Tuning a minibinder against an Erysipelotrichales oxidoreductase-like protein

The target, a Gfo/Idh/MocA-like oxidoreductase C-terminal domain-containing protein from Erysipelotrichales (possibly just one domain of it): MQDIIESGKLGTLIEIESHYDYFKTRPVVTQDMIFNLGIHTIDQMIALFGIPDRTDYDVKGILNKEEGADDYFDIKLYYGKLKVSVKTSLFVKLPYPRFLVHGTNGSFMKYSQGHLFAKSAQEPIKASFLQEPEDNWGVLSYMDEYGNDITTRIPSRVTDYGKIYDDLYACIYQGKAPYVKAEEVVAVLNIAEEAEKAAGN

The starting 74-residue minibinder: GRTIRIGEGLRLRVRRRRPHLVEVEILDDDGNVLLSFPEVVPPLSDDDDVSEEDVKSALAFSMQRWYNREEILN

Folding the sequences together gives this model.
């Protein structure tokens, strides 16, 4: 996705949607959806585009009303002409794509099983070392320089969990600046805190 | 605060800054801070002392952040 955005194939970006959803019919005991889920999905957009010019929040507790907890959020991040939606909902029975990107010259769409959550915080997901099935590969559609309508699949990368330790090693022993910038972490926190204040529970 | 060993001659320490913000510090055996970075976490324990479990949780969130940043490369 990042390489496709940086390629310029999509033209000027207009809209991005990030969806990480479930379908539930009963209250979920887990609280703090924004700080357990939204932290990661907001961070991905901050990593791509930095601090937004403006934000809007739609945060609800419907099934979790008596628990005083959120079960829906839609966070809008604005970057000039670009609107980014970061959404998580417990009310999605027909799945959205994990990512949907629209620009003036094309679109990108990706379904995913999601690697956002390991089985436990201390256990790396083994599936992160396996390539995703083709059904989960990204779909890129754009107009080429000759006016042809191009549609292709983009094979998913095989994730190497060891890259995190390589970055830490380089920061500690080689004087490299951290991959994750402190200002990005603080920006994600500030957005998460504003979203919690906007909650209509 | 509490430290845990994370490798040969390396220790991890977590310091609470705000309810959802911690500073993660990587130390040598002499207690020198080699690297420091912030992390966003769910609320830690209310005790003045950060527990070993709180330190492990903060590390897991940092690892998860880096892992999830790989997803946007797909």
């Amino acid at each position: 996705m990042q390489d496709i955005i940086e390629s310029g194939k999509l033209g000027t970006l207009i809209e991005i949607e990030s969806h990480y959803d479930y379908f539930k019919t009963r209250p979920v005991v887990t609280q703090d959806m924004i700080f357990n889920l939204g932290i990661h999905t907001i961070d991905q957009m901050i990593a791509l585009f930095g601090i937004p010019d403006r934000t809007d929040y739609d945060v609800k507790g419907i099934l979790n009303k008596e628990e005083g907890a959120d079960d829906y959020f839609d966070i809008k991040l604005y970057y000039g002409k670009l609107k980014v939606s970061v959404k998580t909902s417990l009310f999605v029975k027909l799945p959205y794509p994990r990512f949907l990107v629209h620009g003036t010259n094309g679109s990108f769409m990706k379904y995913s099983q999601g690697h956002l959550f390991a089985k436990s915080a201390q256990e790396p997901i083994k599936a992160s070392f396996l390539q995703e099935p083709e059904d989960n590969w990204g779909v890129l559609s754009y107009m080429d320089e000759y006016g042809n309508d191009i549609t292709t699949r983009i094979p998913s990368r095989v994730t190497d969990y060891g890259k995190i330790y390589d970055d830490l090693y380089a920061c500690i022993y080689q004087g490299k600046a951290p991959y994750v910038k402190a200002e990005e972490v603080v920006a994600v926190l500030n957005i998460a805190e504003e979203a919690e204040k906007a909650a209509g529970n | 605060g509490r430290t845990i060993r994370i490798g040969e001659g390396l220790r991890l320490r977590v310091r609470r800054r705000r309810p959802h913000l911690v500073e993660v510090e990587i130390l040598d055996d002499d207690g020198n801070v080699l690297l420091s970075f912030p992390e966003v976490v769910p609320p830690l324990s209310d005790d003045d002392d950060v527990s070993e479990e709180d330190v492990k949780s903060a590390l897991a969130f940092s690892m998860q952040r880096w892992y999830n940043r790989e997803e946007i490369l797909n």

In the starting model, the binder's strands lay against a hydrophobic helical surface that included the target's Leu168, Ile172, Val185 and Leu189. Its helix ran past the target's His40, Asp43, Tyr161 and Glu184, and its tail reached the target's N-terminus. All structures and binding outcomes here were computed, and none was measured. In each round, a script made changes to the baseline, the best design so far.

1. Introducing His20→Phe/Leu73→Ser gave no real shift in predicted binding. In a binder loop, Phe20 rested on the target's Phe35, as histidine had. In the tail, the small serine only grazed the target's Gln2 and Arg157, where leucine had packed, suggesting that this packing contributed little. The baseline stayed.

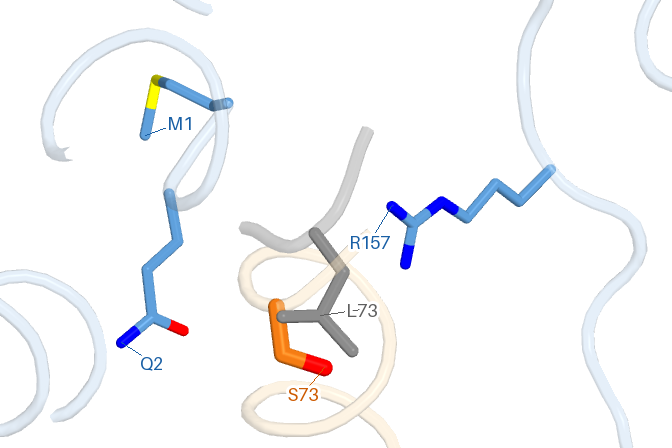
Leu73→Ser near the target's Met1, Gln2 and Arg157, with the old side chain gray, the new one orange and target residues blue. Only one of the repeated predictions is pictured each time, with dashes for its possible hydrogen bonds; the text follows the consensus of the predictions, so the two can differ.

2. For Arg69→Tyr, the computed verdict was destabilizing for binding. From the binder's helix, arginine had formed salt bridges with the target's Asp43 and Glu184. Tyrosine still touched the target's Ala47 and Tyr179 but lost Val180 and both bridges. A neutral ring probably made a poor partner for this acidic spot, and it was dropped.

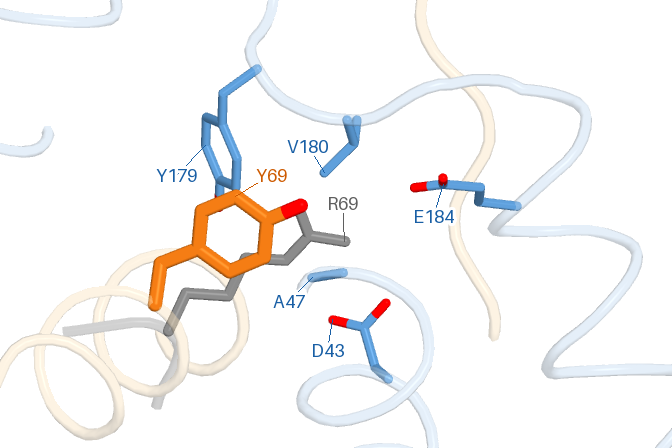
Arg69→Tyr with the target's Asp43, Ala47, Tyr179, Val180 and Glu184.

3. The Leu10→Glu/Leu34→Ile/Arg65→Gln substitutions sharply reduced predicted affinity and were discarded. On the strands, Glu10 gained a hydrogen bond to the target's Tyr173, while Ile34 nearly lost touch with its Ile172. On the helix, Gln65 replaced a salt bridge to the target's Asp43 with a hydrogen bond and let go of Val185. Losing that charge may have hurt, though the changes were not separated.

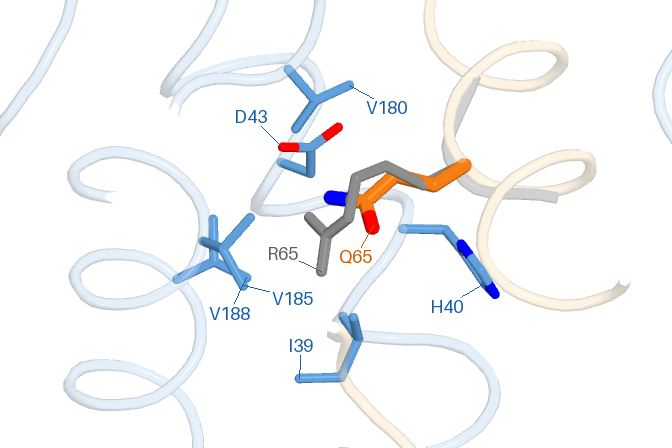
Arg65→Gln among the target's Ile39, His40, Asp43, Val180, Val185 and Val188.

4. Met63→Gly/Arg65→Trp/Glu70→Asn rendered the helix-edited binder less potent in the prediction. Glycine gave up methionine's packing on the target's Tyr161 and Tyr165. Trp65 spread onto the target's Ile39, His40 and Val188 but could only hydrogen-bond to Asp43. Asn70 traded salt bridges with the target's Arg157 and Lys163 for a hydrogen bond to Tyr179. The added bulk apparently could not offset the losses, so the baseline stood.

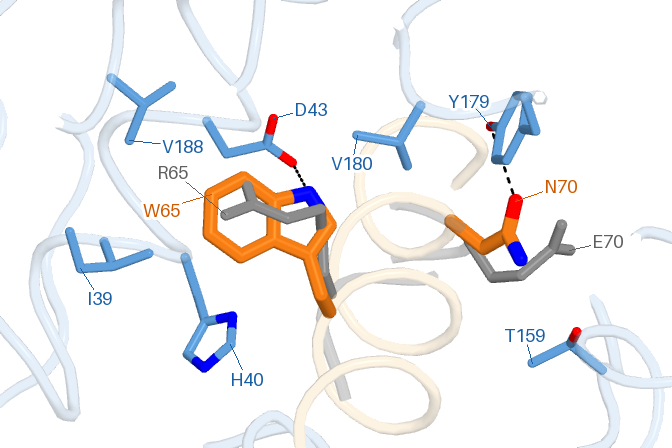
Arg65→Trp/Glu70→Asn with the target's Ile39, His40, Asp43, Thr159, Tyr179, Val180 and Val188.

5. Introducing Arg18→Val/Ile26→Leu, both on strands, left modelled binding about level, and neither was kept. Valine lost arginine's packing on the target's Leu189 and its salt bridge to Glu193. Leu26 leaned on the target's Leu168 instead of Ile172, exchanging one greasy neighbour for another. The bridge from binder position 18 therefore looked dispensable.

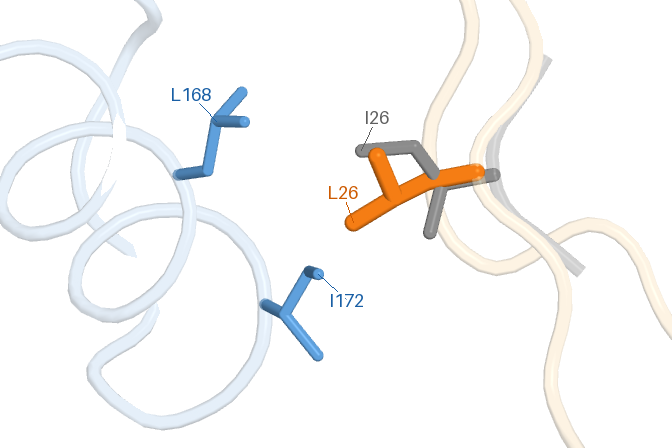
Ile26→Leu beside the target's Leu168 and Ile172.

6. The computed verdict on Leu34→Ile/Tyr67→Thr was neutral, leaving the baseline in place. Ile34 again drew back from the target's Ile172, so that alone was unlikely to explain round 3. On the helix, Thr67 kept the target's Tyr161 and picked up Phe117, while losing Ser128 and Thr159. A large ring seemed optional there.

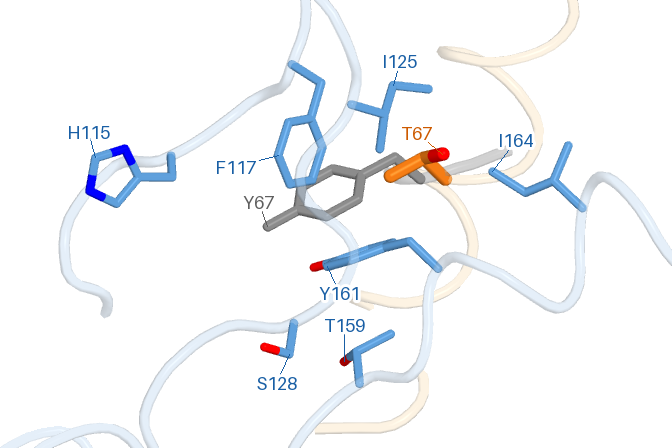
Tyr67→Thr with target residues including Phe117, Ser128, Thr159 and Tyr161.

7. The Leu35→Phe substitution enhanced predicted affinity and became the baseline. From its strand, leucine had touched the target's Cys171 and Ile172. Phenylalanine kept those and also reached Leu168 and Pro178. The broader ring probably covered this hydrophobic patch more completely, hiding more of it from water.

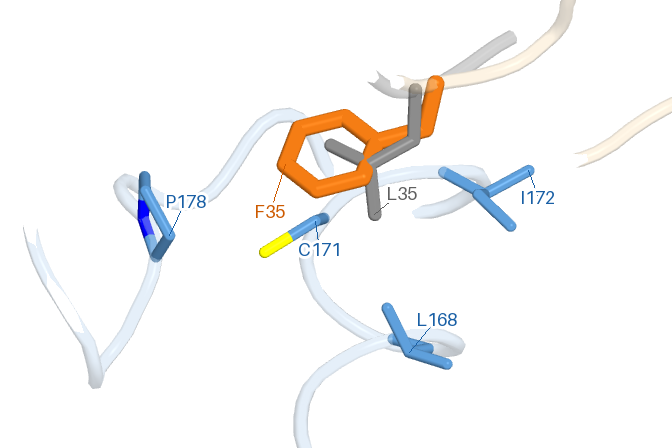
Leu35→Phe against the target's Leu168, Cys171, Ile172 and Pro178.

8. Leu21→His/Ile26→Trp made the binder less potent in the model and was set aside. Both strand residues kept their partners on the target: Leu189 for His21, and Leu168 and Ile172 for Trp26. The binder's Phe37, however, moved off the target's Leu168 toward Pro178, Val180 and Lys181. Crowding by tryptophan or a polar histidine against leucine could have been responsible.

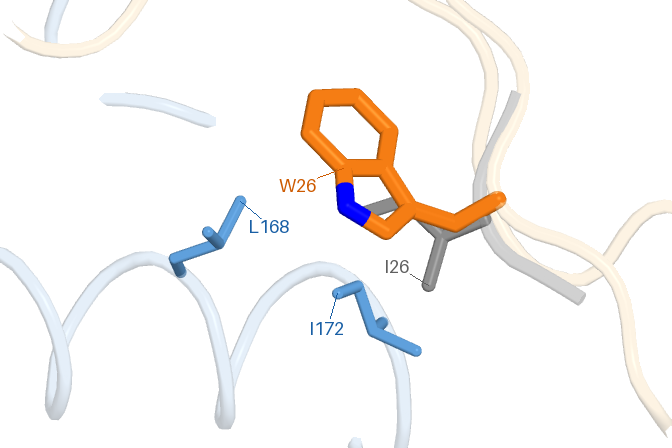
Ile26→Trp beside the target's Leu168 and Ile172.

9. Introducing Arg69→Lys brought a steep decline in predicted binding, so arginine stayed. Lysine kept the salt bridge to the target's Glu184 and hydrogen-bonded to the Tyr179 backbone, but lost Asp43, Ala47 and Val180. Positive charge alone was evidently insufficient. Arginine's longer reach and broad guanidinium group probably let it span both acids, which neither lysine nor tyrosine managed.

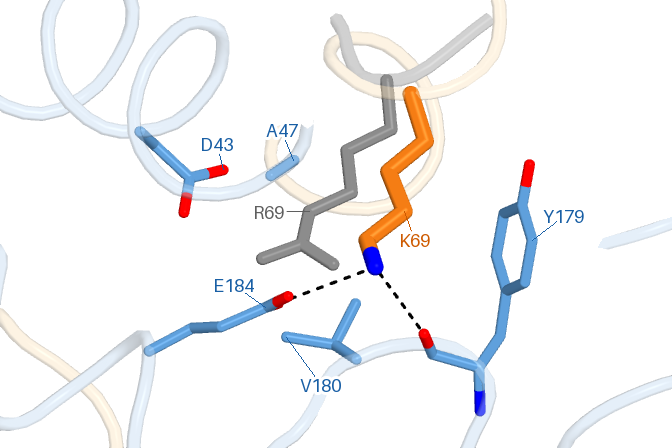
Arg69→Lys with the target's Asp43, Ala47, Tyr179, Val180 and Glu184.

10. For Leu10→Met/Leu34→Val/Glu39→Lys, the computed verdict was strongly destabilizing, and the variant was rejected. It could not be placed reliably on the target. Among the original strand residues, Leu34 had packed against the target's Ile172, while Leu10 and Glu39 had merely brushed Tyr173 and Val185, respectively. Such modest contacts did not explain so large a drop.

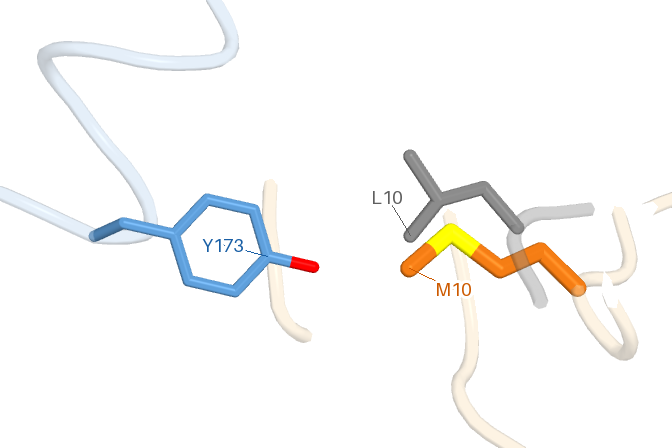
Leu10→Met near the target's Tyr173, with the variant laid onto the earlier design's pose.

11. The Pro38→Tyr/Glu39→Asp/Arg69→Ala substitutions greatly reduced predicted affinity and were not kept. Again, no trustworthy binding arrangement emerged. The binder's Pro38 had sat on the target's Ala182 and Val185, with Glu39 at the margin. Alanine could not supply Arg69's salt bridges, which fitted the earlier losses at that position, although the strand changes may have contributed.

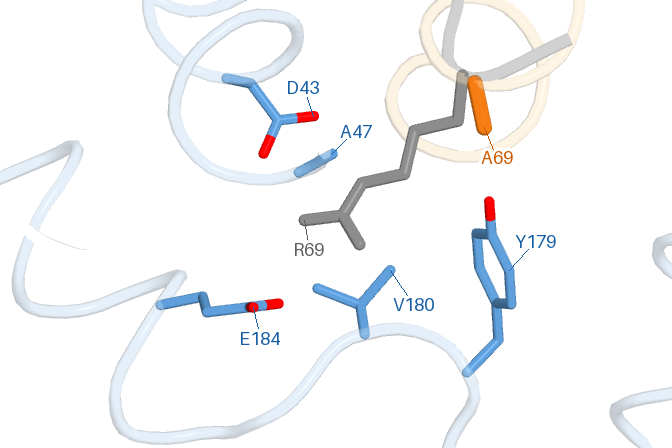
Arg69→Ala with the target's Asp43, Ala47, Tyr179, Val180 and Glu184.

12. Val40→Ile/Glu70→Asp left the binder neither more nor less potent in the prediction, and the baseline held. The larger Ile40 added the target's Val185 and Val188 to its strand's contacts with Phe35, Ile39 and Leu189. Asp70 formed a salt bridge with the target's Lys163 in place of Arg157. Either acid seemed workable beside these basic residues.

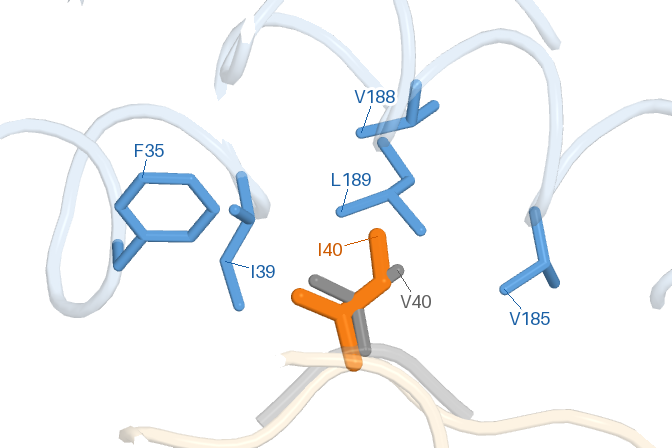
Val40→Ile among the target's Phe35, Ile39, Val185, Val188 and Leu189.

13. Introducing His20→Trp/Leu21→Phe/Glu70→Trp produced a large fall in modelled binding, and the set was dropped. Trp20 stayed on the target's Phe35, and Phe21 added Val185 to Leu189. Trp70 lay along target residues Arg157 to Thr159 but lost the salt bridge. As in round 4, removing this acid accompanied a decline, though the other bulky rings could share the blame.

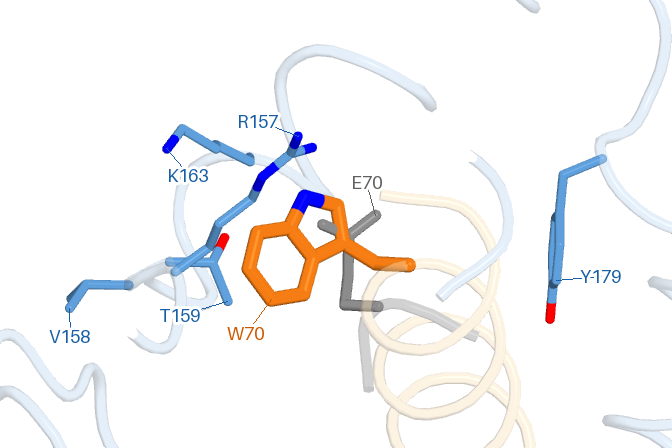
Glu70→Trp with the target's Arg157, Val158, Thr159, Lys163 and Tyr179.

14. The computed verdict on Val40→Ile/Trp66→His was stabilizing, and the pair entered the baseline. Ile40 again reached the target's Val185 and Val188. On the helix, the smaller His66 kept the target's Lys163, Ile164, Asp167 and Val180, but lost Tyr179 and the hydrogen bond to Asp167. Ile40's neutral showing in round 12 hinted that histidine helped, but neither change was tested alone, and histidine's contacts offered no clear explanation.

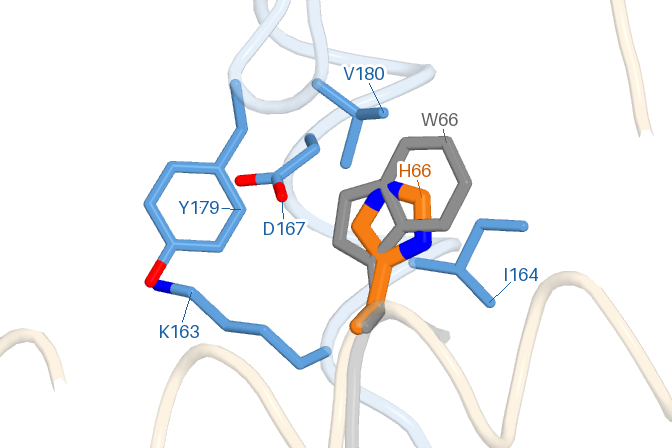
Trp66→His among the target's Lys163, Ile164, Asp167, Tyr179 and Val180.

15. The His20→Arg/Glu71→Val/Leu73→Lys substitutions enhanced predicted affinity and were carried forward. Arg20 stayed on the target's Phe35 and added a salt bridge to Asp32, which histidine, phenylalanine and tryptophan had not made. Val71, like the glutamate in the baseline, hardly engaged the target. Lys73 hydrogen-bonded to the target's Tyr179 and paired backbones with Asp3, despite lying near the like-charged Arg157. The new polar links plausibly helped, but credit belonged to the set.

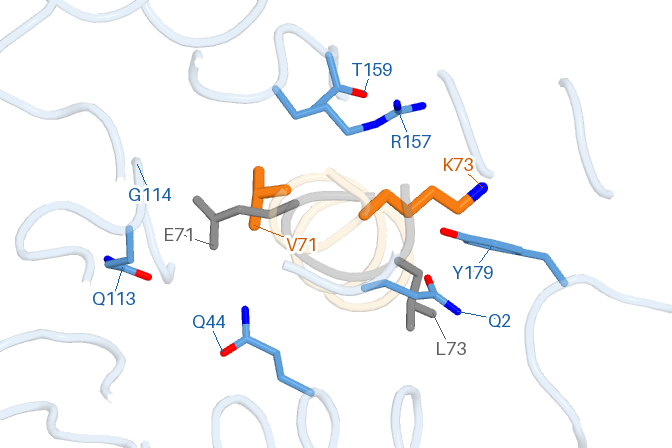
Leu73→Lys/Glu71→Val with target residues including Gln2, Gln44, Arg157, Thr159 and Tyr179.

The best design overall came from round 15 and carried His20→Arg/Leu35→Phe/Val40→Ile/Trp66→His/Glu71→Val/Leu73→Lys. It had a confidently modelled interface and was predicted to bind far better than the start.

Its sequence: GRTIRIGEGLRLRVRRRRPRLVEVEILDDDGNVLFSFPEIVPPLSDDDDVSEEDVKSALAFSMQRHYNREVIKN

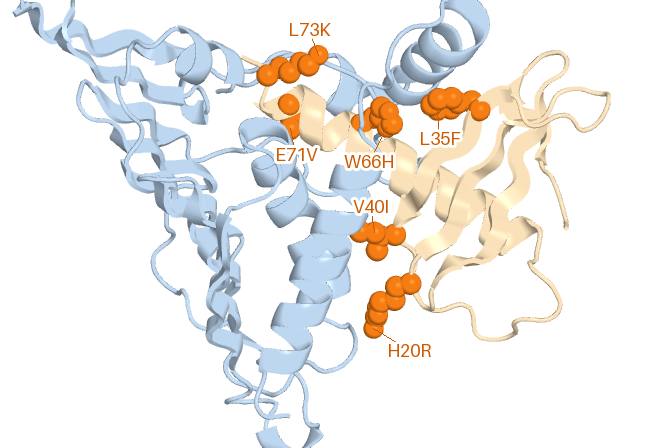
The whole final complex, with the target pale blue, the binder pale orange and side chains that differ from the start as orange spheres.

On the binder's strands, the predictions favored hydrophobic coverage. Phe35, lying over the target's Leu168, Cys171, Ile172 and Pro178, was the only gain traced to a single change. Aliphatic side chains at binder positions 21, 26 and 40, together with Pro38, suited the surrounding nonpolar surface.

On the helix, they favored matched charges, above all Arg69 spanning the target's Asp43 and Glu184. Evidence from combined changes also supported Arg65 beside the target's Asp43 and an acid at binder position 70 near its Arg157 and Lys163. His66, Arg20 and Lys73 belonged to improving sets, while binder positions 18 and 67 appeared tolerant.

The predictions argued against replacing Arg69, even with lysine, and against sets that neutralized binder position 65 or 70 or put rings at 21 or 26. Extra bulk tended to go with lower predicted affinity when it came at the cost of the helix's salt bridges.